Nanobody mutations against a DUF255 domain-containing protein

A glycine, the amino acid with no side chain, sits in a helix at the target site, with tyrosines on nearby strands and a loop. The target is a DUF255 domain-containing protein from the Bacteroidota/Chlorobiota group, possibly a single domain of it, and the binder is a 126-residue nanobody. Every structure and outcome here is a computer prediction, with nothing measured in a lab.

Target sequence: MMIRTLPTLSLLALLITASAACAQEPEAPGVPEWIPFEEALVDGKEAGKMVLVDIWSPRCGWCRKMQEEVYTRDDLLAYVNEHFITGRINIDVRDDTLSYLGYNLSSGELSAGFGATGTPTTIFLSPEGAYITRLPGFHDYDSYFPVLRFIGSESFRDMSFQDFLEQEGLEMKEPGTGG

Starting nanobody: EVQLLESGGGLVQAGDSLRLSCAASGRTSSIYTYGWFRQAPGKEREFVAAIRWSDGSTYYADSVKGRFTISRDNAKNTVYLQMNSLKPEDTAIYYCAAINNDGWLVLLMAFAYIYWGQGTQVTVSS

Predicted complex (target, then binder):
Amino acid sequence: MMIRTLPTLSLLALLITASAACAQEPEAPGVPEWIPFEEALVDGKEAGKMVLVDIWSPRCGWCRKMQEEVYTRDDLLAYVNEHFITGRINIDVRDDTLSYLGYNLSSGELSAGFGATGTPTTIFLSPEGAYITRLPGFHDYDSYFPVLRFIGSESFRDMSFQDFLEQEGLEMKEPGTGG
Amino acid sequence: EVQLLESGGGLVQAGDSLRLSCAASGRTSSIYTYGWFRQAPGKEREFVAAIRWSDGSTYYADSVKGRFTISRDNAKNTVYLQMNSLKPEDTAIYYCAAINNDGWLVLLMAFAYIYWGQGTQVTVSS
């Protein structure tokens, strides 16, 4: 006669953590961890990963919309975290100095140097920091994710974006003109 | 989808002038910047000059400023490089290139250019 009566004593250390769980200014939950541009260059080189640079402004509504509605999509976010180091440049800052490929430039000057005329603008760099391409303006999930896959897979080195879309069974979307 | 064809290279003496041409064809409406690059034997490709298509703004490497002039003929989709006061160190294969970005920093970087011509040899003897 085996009687196993164990009361489930859940010692629920119910830590209602009012622990300062929001001690840092969070990115919106489920977005990339945006680091400063110079750190992103260092990390990309060390990891052998391409660098995705978000040229943004605190005053940019389209930037916030992209963070909230596009970068929060689980599969897109997972792809970005796997294939890219994610760095940011605030286009409005003109009194700093960033080092890039032997140049010393303010954030605003470097943004213009990459061809950013507005925000958001996404710049893709190689692990060594060499310019690959620019994607101006807001892009929704359907238009952005194929670009991320095209760049992140390095398919851009040996096929056109149109051929890549055909290989993936996708349709060409009109690129955002930032209009 | 853009083809670039250089012409005008050759053998000249130091102090001579030479004019290179780059004829562009295909979907040229997507091109924002045309550039000239050069590659000497055993060296990496280096920036020479660029012209923004929209407003004709020009950019030059320090080594050629005052001697070389980049220009365009919109009707012919052609870019020119007028090379004056040539020196032996200007000896190289000269390449025409094109890109869909006119950012002032990007246009200096050979890596950034999408379309390339086959190159034309310039040889400057002393």

Numbering runs sequentially along each chain, without an antibody scheme. Mutations are always in the binder, where positions 32 and 33 belong to CDR1 and the others discussed to CDR3. Each step is compared with the working design, the best so far.

Step 1. Q: Binder Y32 grazes target R134, and M109 rests against target L101. Binder N101 hydrogen-bonds to target Y131 and the F114 backbone, and touches R134. What do Y32K, N101F and M109Q do together? A: Predicted affinity falls sharply, and no reliable complex emerges. Phenylalanine cannot make the asparagine's side-chain hydrogen bonds, a plausible cause, but the mutations cannot be separated here.

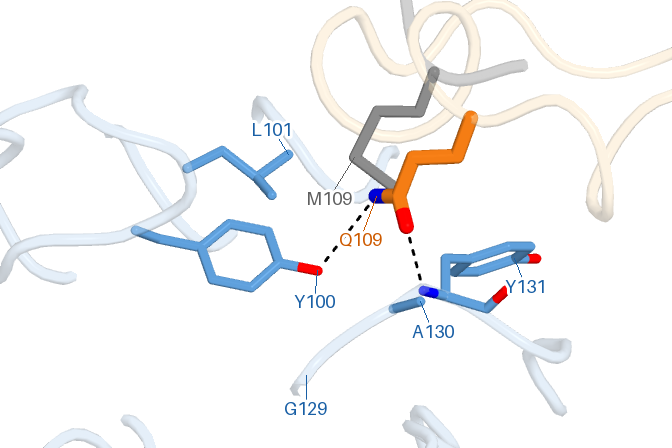
M109Q near target Y100, L101 and Y131, with the old side chain gray, the new one orange and target residues blue. The close-ups each come from a single predicted structure, whose polar contacts are dashed; the description keeps to bonds found in a majority of the models.

Step 2. Q: What does M109Q do alone, replacing the methionine beside target L101? A: It is predicted to boost binding and joins the working design. Glutamine keeps the L101 contact, touches target Y131, and hydrogen-bonds to target Y100 and the Y131 backbone. Its amide probably satisfies polar groups that methionine could not. Nearby, the backbone bond that binder V106 made to target G113 gives way to one from binder W104.

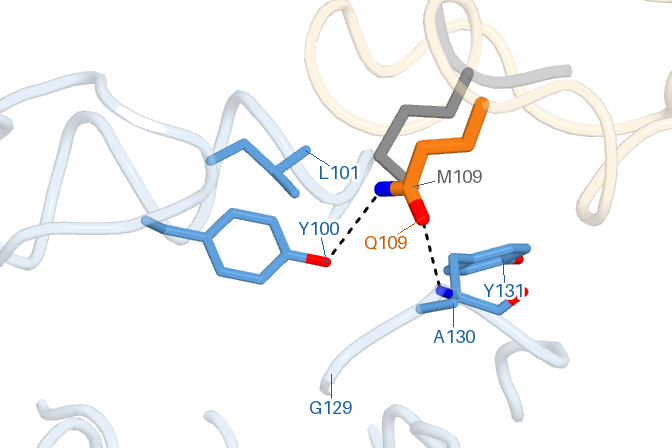
M109Q with target Y100, L101, A130 and Y131.

Step 3. Q: Binder N101 bonds to target F114 and Y131. Binder W104 lies against target Y103, L105 and G113, and binder L108 against Y103. How do N101W, W104E and L108F fare? A: The trio is predicted to diminish binding severely, leaving the placement uncertain. Lost hydrogen bonds, a charge on a hydrophobic patch or crowding could each contribute.

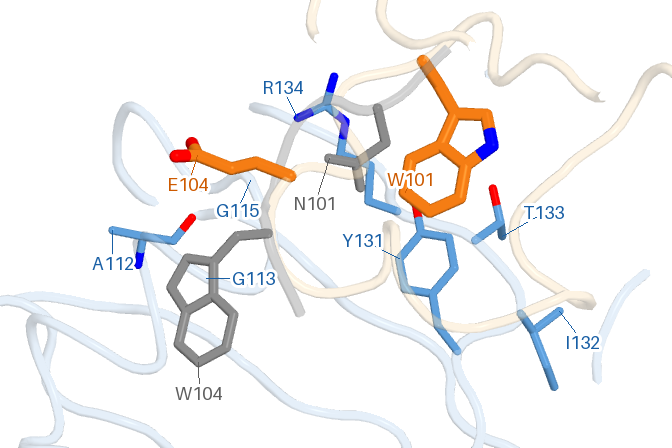
N101W and W104E, laid onto the earlier design's pose, near target G113, Y131 and R134.

Step 4. Q: Binder L105 nestles among target Y100, Y103, L105, L110 and G113, bonding backbone to backbone with G113. What follows from L105I? A: The variant scores below the working design. Isoleucine keeps the backbone bond and gains target F114, but loses target L105 and L110. Branching closer to the backbone probably fits this pocket less well.

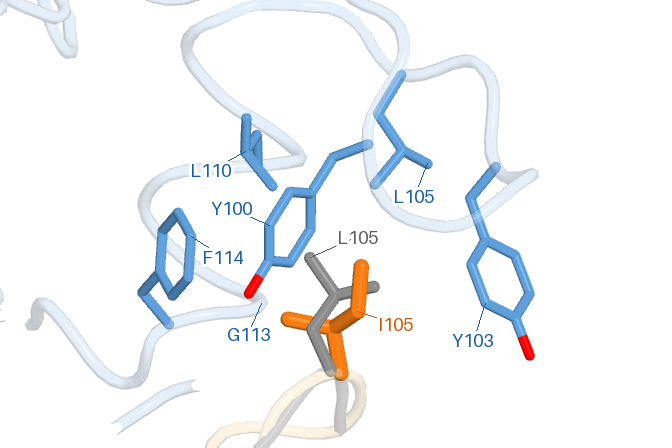
L105I among target Y100, Y103, L105, L110 and F114.

Step 5. Q: Binder L108 leans on target Y103. What is the effect of L108P? A: The predicted effect is negative. Proline makes no lasting target contact, and binder Q109 loses target L101, although binder F111 gains target I132 and F156. Proline may both remove useful packing and bend the loop.

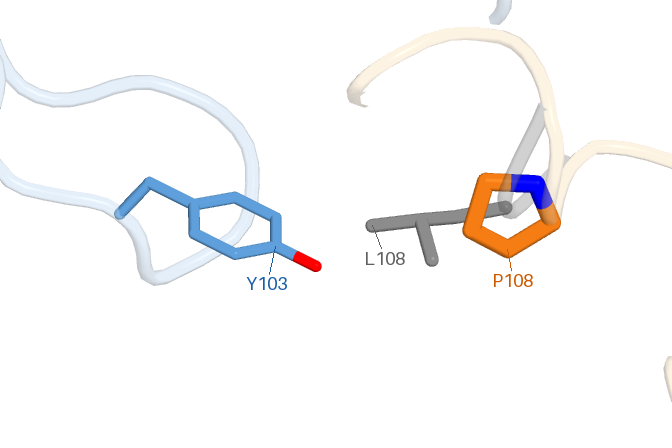
L108P beside target Y103.

Step 6. Q: Binder N101 hydrogen-bonds to target Y131 and the F114 backbone. How does another polar residue do there, in N101T? A: It is expected to reduce affinity. Threonine only brushes target Y131 and R134, and the backbone bond to R134 passes from binder N100 to D102. Polarity alone seems insufficient without the reach and geometry of asparagine's amide.

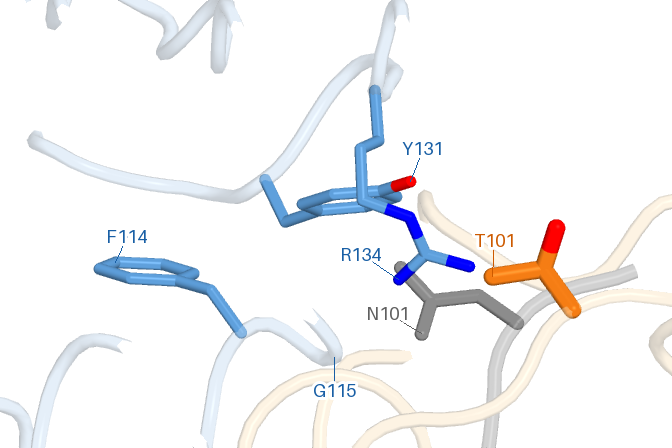
N101T near target F114, Y131 and R134.

Step 7. Q: Binder I114 has no persistent contact with the target. What does I114D do? A: Predicted affinity is essentially unchanged, and the working design keeps isoleucine. Aspartate also stays clear of the target, which probably explains the indifference.

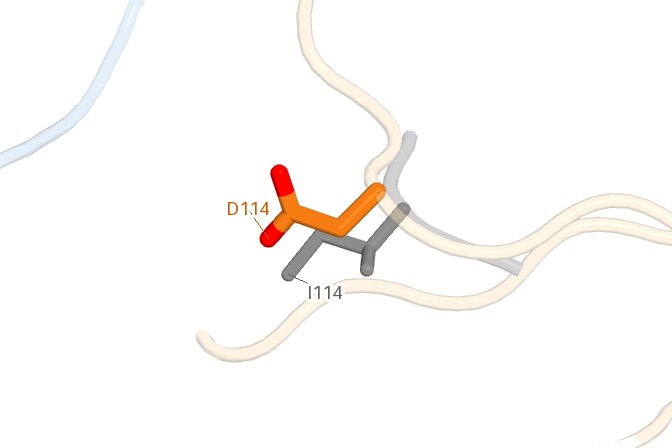
I114D, with no target residue close enough to draw.

Step 8. Q: Binder F111 now only skims target Y131, I132 and R157. What comes of F111E? A: Predicted affinity rises, and the mutation is carried forward. Glutamate touches target A130, with no salt bridge to R157 evident. The contacts do not explain the gain, though a polar side chain may suit this exposed edge better than a loosely held ring.

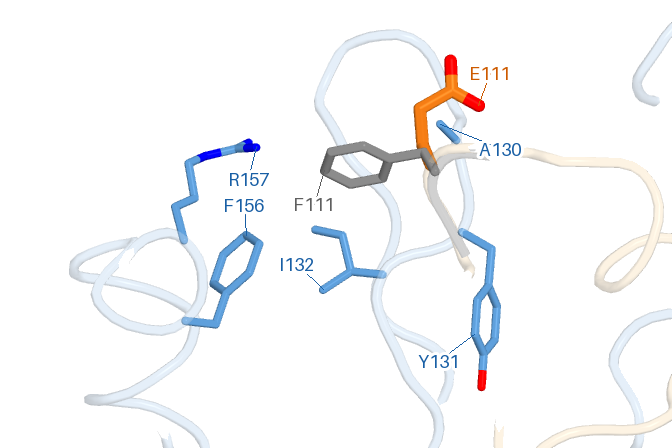
F111E near target A130, Y131, I132 and R157.

Step 9. Q: Binder V106 touches target F114 and Y131, Q109 bonds to target Y100 and the Y131 backbone, and binder A112 sits against Y131. What about V106L, Q109F and A112T together? A: The set is expected to reduce affinity greatly, and no dependable binding mode is found. Glutamine's hydrogen bonds are forfeited and all three side chains grow near Y131, so lost bonding and crowding are both candidates.

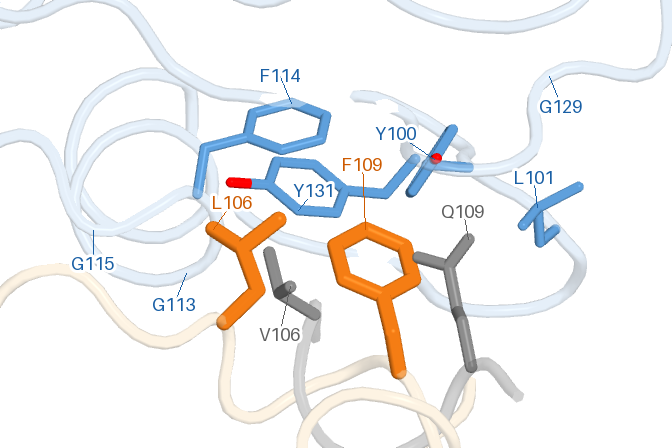
Q109F and V106L near target Y100, L101, F114 and Y131.

Step 10. Q: Binder Y32 lies just within reach of target R134. How does Y32I compare? A: It scores about level with the working design and is not kept. Isoleucine makes the same faint contact, suggesting that the ring contributes little.

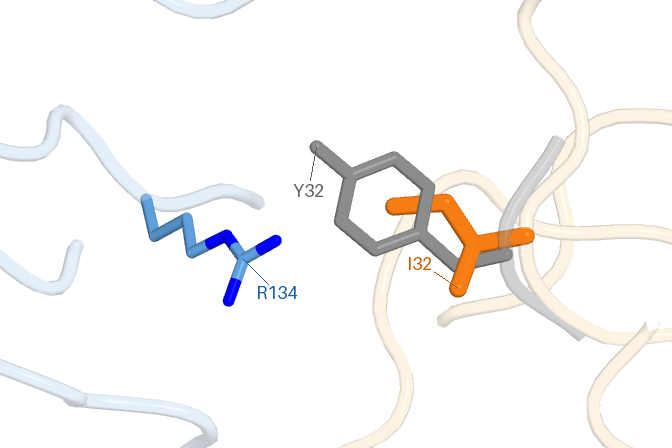
Y32I beside target R134.

Step 11. Q: Binder Y32 grazes target R134, binder T33 has no stable target contact, and the backbone of binder N100 bonds to R134. What do Y32R, T33A and N100D do? A: The combination scores above the working design and replaces it. D100 keeps the backbone bond, A33 stays off the target, and R32 puts a like charge near R134, normally a liability. The acidic D100 might offset that, but the contacts do not account for the gain, and no single mutation can be credited.

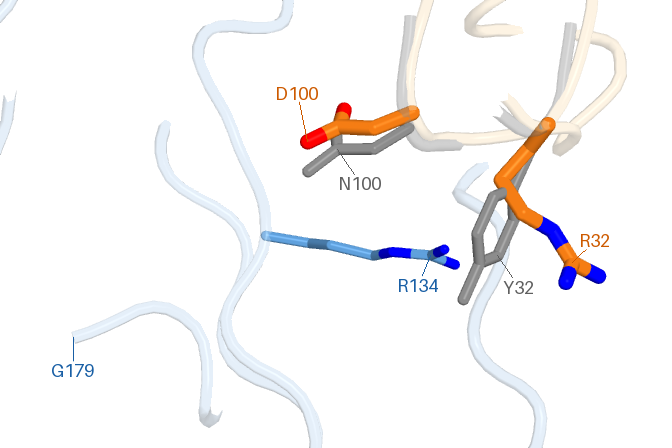
N100D and Y32R near target R134 and G179.

Step 12. Q: In the current model, binder E111 just brushes target Y131. What does the shorter acid in E111D do? A: The predicted effect is neutral, so glutamate stays. Aspartate holds no regular target contact, which suggests that direct contact matters little here.

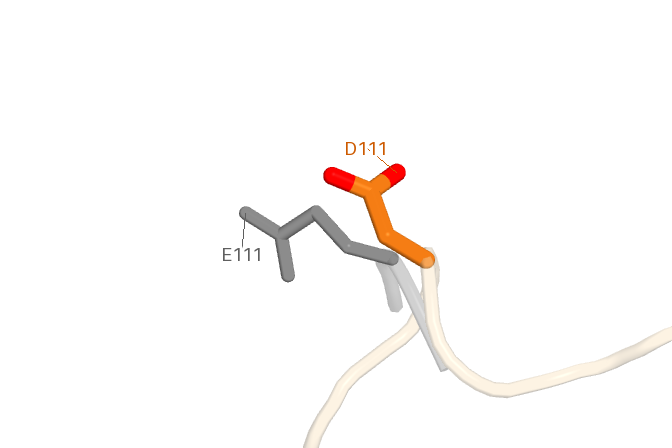
E111D, with no target residue near enough to show.

Step 13. Q: Binder L105 occupies the pocket formed by target Y100, Y103, L105, L110 and G113. What happens with L105H? A: Predicted affinity falls steeply, and the nanobody cannot be placed with confidence. A flat, polar ring is probably a poor match for this largely hydrophobic pocket.

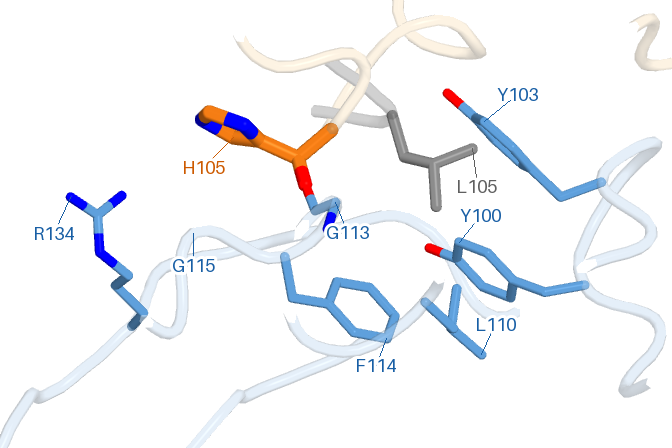
L105H among target Y100, Y103, L110 and G113.

Step 14. Q: Binder W104 covers target Y103 and L105, while its backbone bonds to that of target G113. What is the result of W104G? A: The predicted effect is strongly negative, with no trustworthy complex. Glycine removes the ring's packing and may make the loop too flexible to hold its shape.

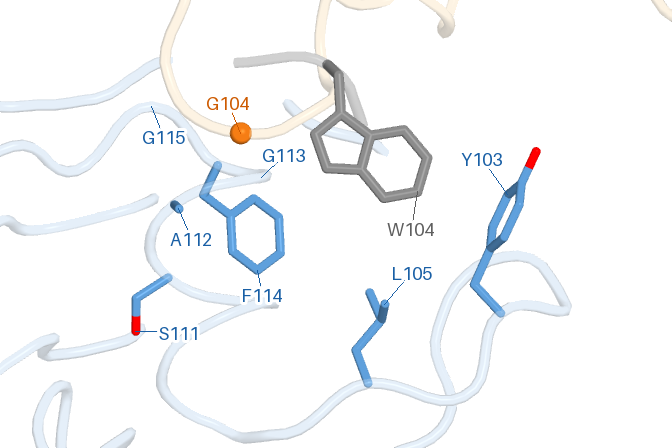
W104G, laid onto the earlier design's pose, near target Y103, L105 and G113.

Step 15. Q: How does W104S fare, with serine replacing the ring that covers target Y103 and L105? A: It is predicted to diminish binding, though less than glycine. Serine retains the backbone bond to target G113 but loses the packing. The ring thus appears to add affinity, while even a small side chain may help preserve the loop's shape.

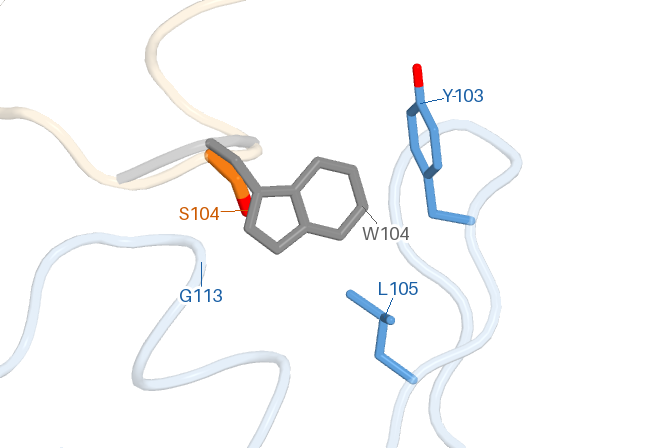
W104S near target Y103, L105 and G113.

Step 16. Q: Binder L105 reaches target Y100, Y103, L105, L110 and G113. What does L105A do? A: The variant scores far below the working design. Alanine keeps target Y100 and G113, including the backbone bond, but loses the rest, and binder W104 settles against G113. Together with isoleucine and histidine, this suggests that the pocket needs leucine's size, shape and hydrophobicity.

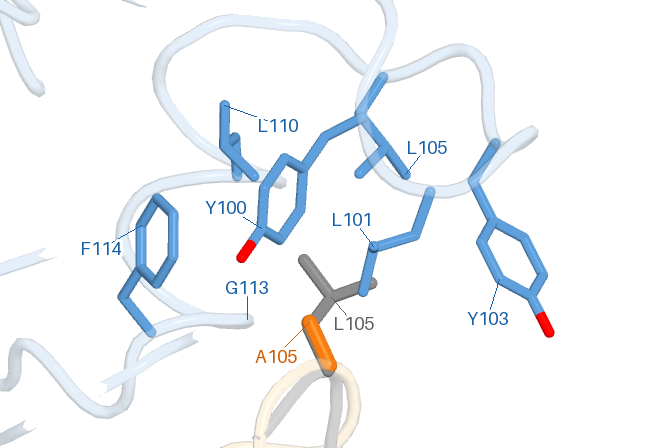
L105A among target Y100, Y103, L105, L110 and G113.

Step 17. Q: Binder A112 sits against target Y131. What follows from A112L? A: It is expected to reduce affinity drastically, and the model finds no convincing arrangement. There is probably too little room beside Y131 for leucine.

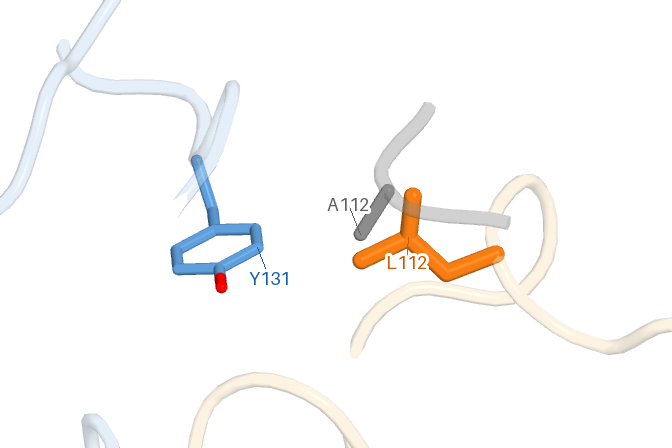
A112L beside target Y131.

The best design overall comes from step 11 and carries Y32R, T33A, N100D, M109Q and F111E. It scores far above the starting nanobody, and its interface is predicted with confidence.

Final nanobody: EVQLLESGGGLVQAGDSLRLSCAASGRTSSIRAYGWFRQAPGKEREFVAAIRWSDGSTYYADSVKGRFTISRDNAKNTVYLQMNSLKPEDTAIYYCAAIDNDGWLVLLQAEAYIYWGQGTQVTVSS

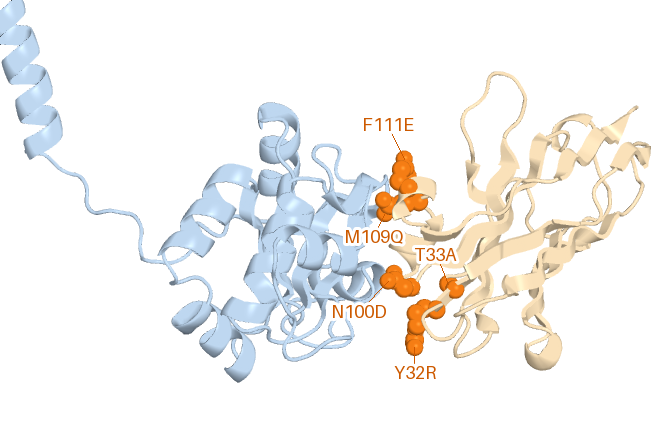
The whole final complex, with the target pale blue, the binder pale orange and side chains that differ from the start as orange spheres.

For this target, the predictions favor a CDR3 with a hydrophobic center. Binder L105 fills the pocket beside target Y100, Y103 and L110, while binder W104 and L108 cover Y103. The backbones of binder W104 and L105 bond to target G113. Binder V106 meets target F114 and Y131, but is never varied alone.

Around this center, the predictions favor amides: binder N101 for target Y131 and the F114 backbone, and binder Q109 for target Y100 and the Y131 backbone. Binder position 112 appears to need a small residue. At the edge, either acid suits binder position 111, positions 32 and 114 tolerate the changes tried singly, and R32, A33 and D100 are supported only as a set.

The changes to avoid, by these predictions, are shrinking W104, reshaping L105 or making it polar, putting proline at 108, giving up the amides, and adding bulk at 112 against target Y131.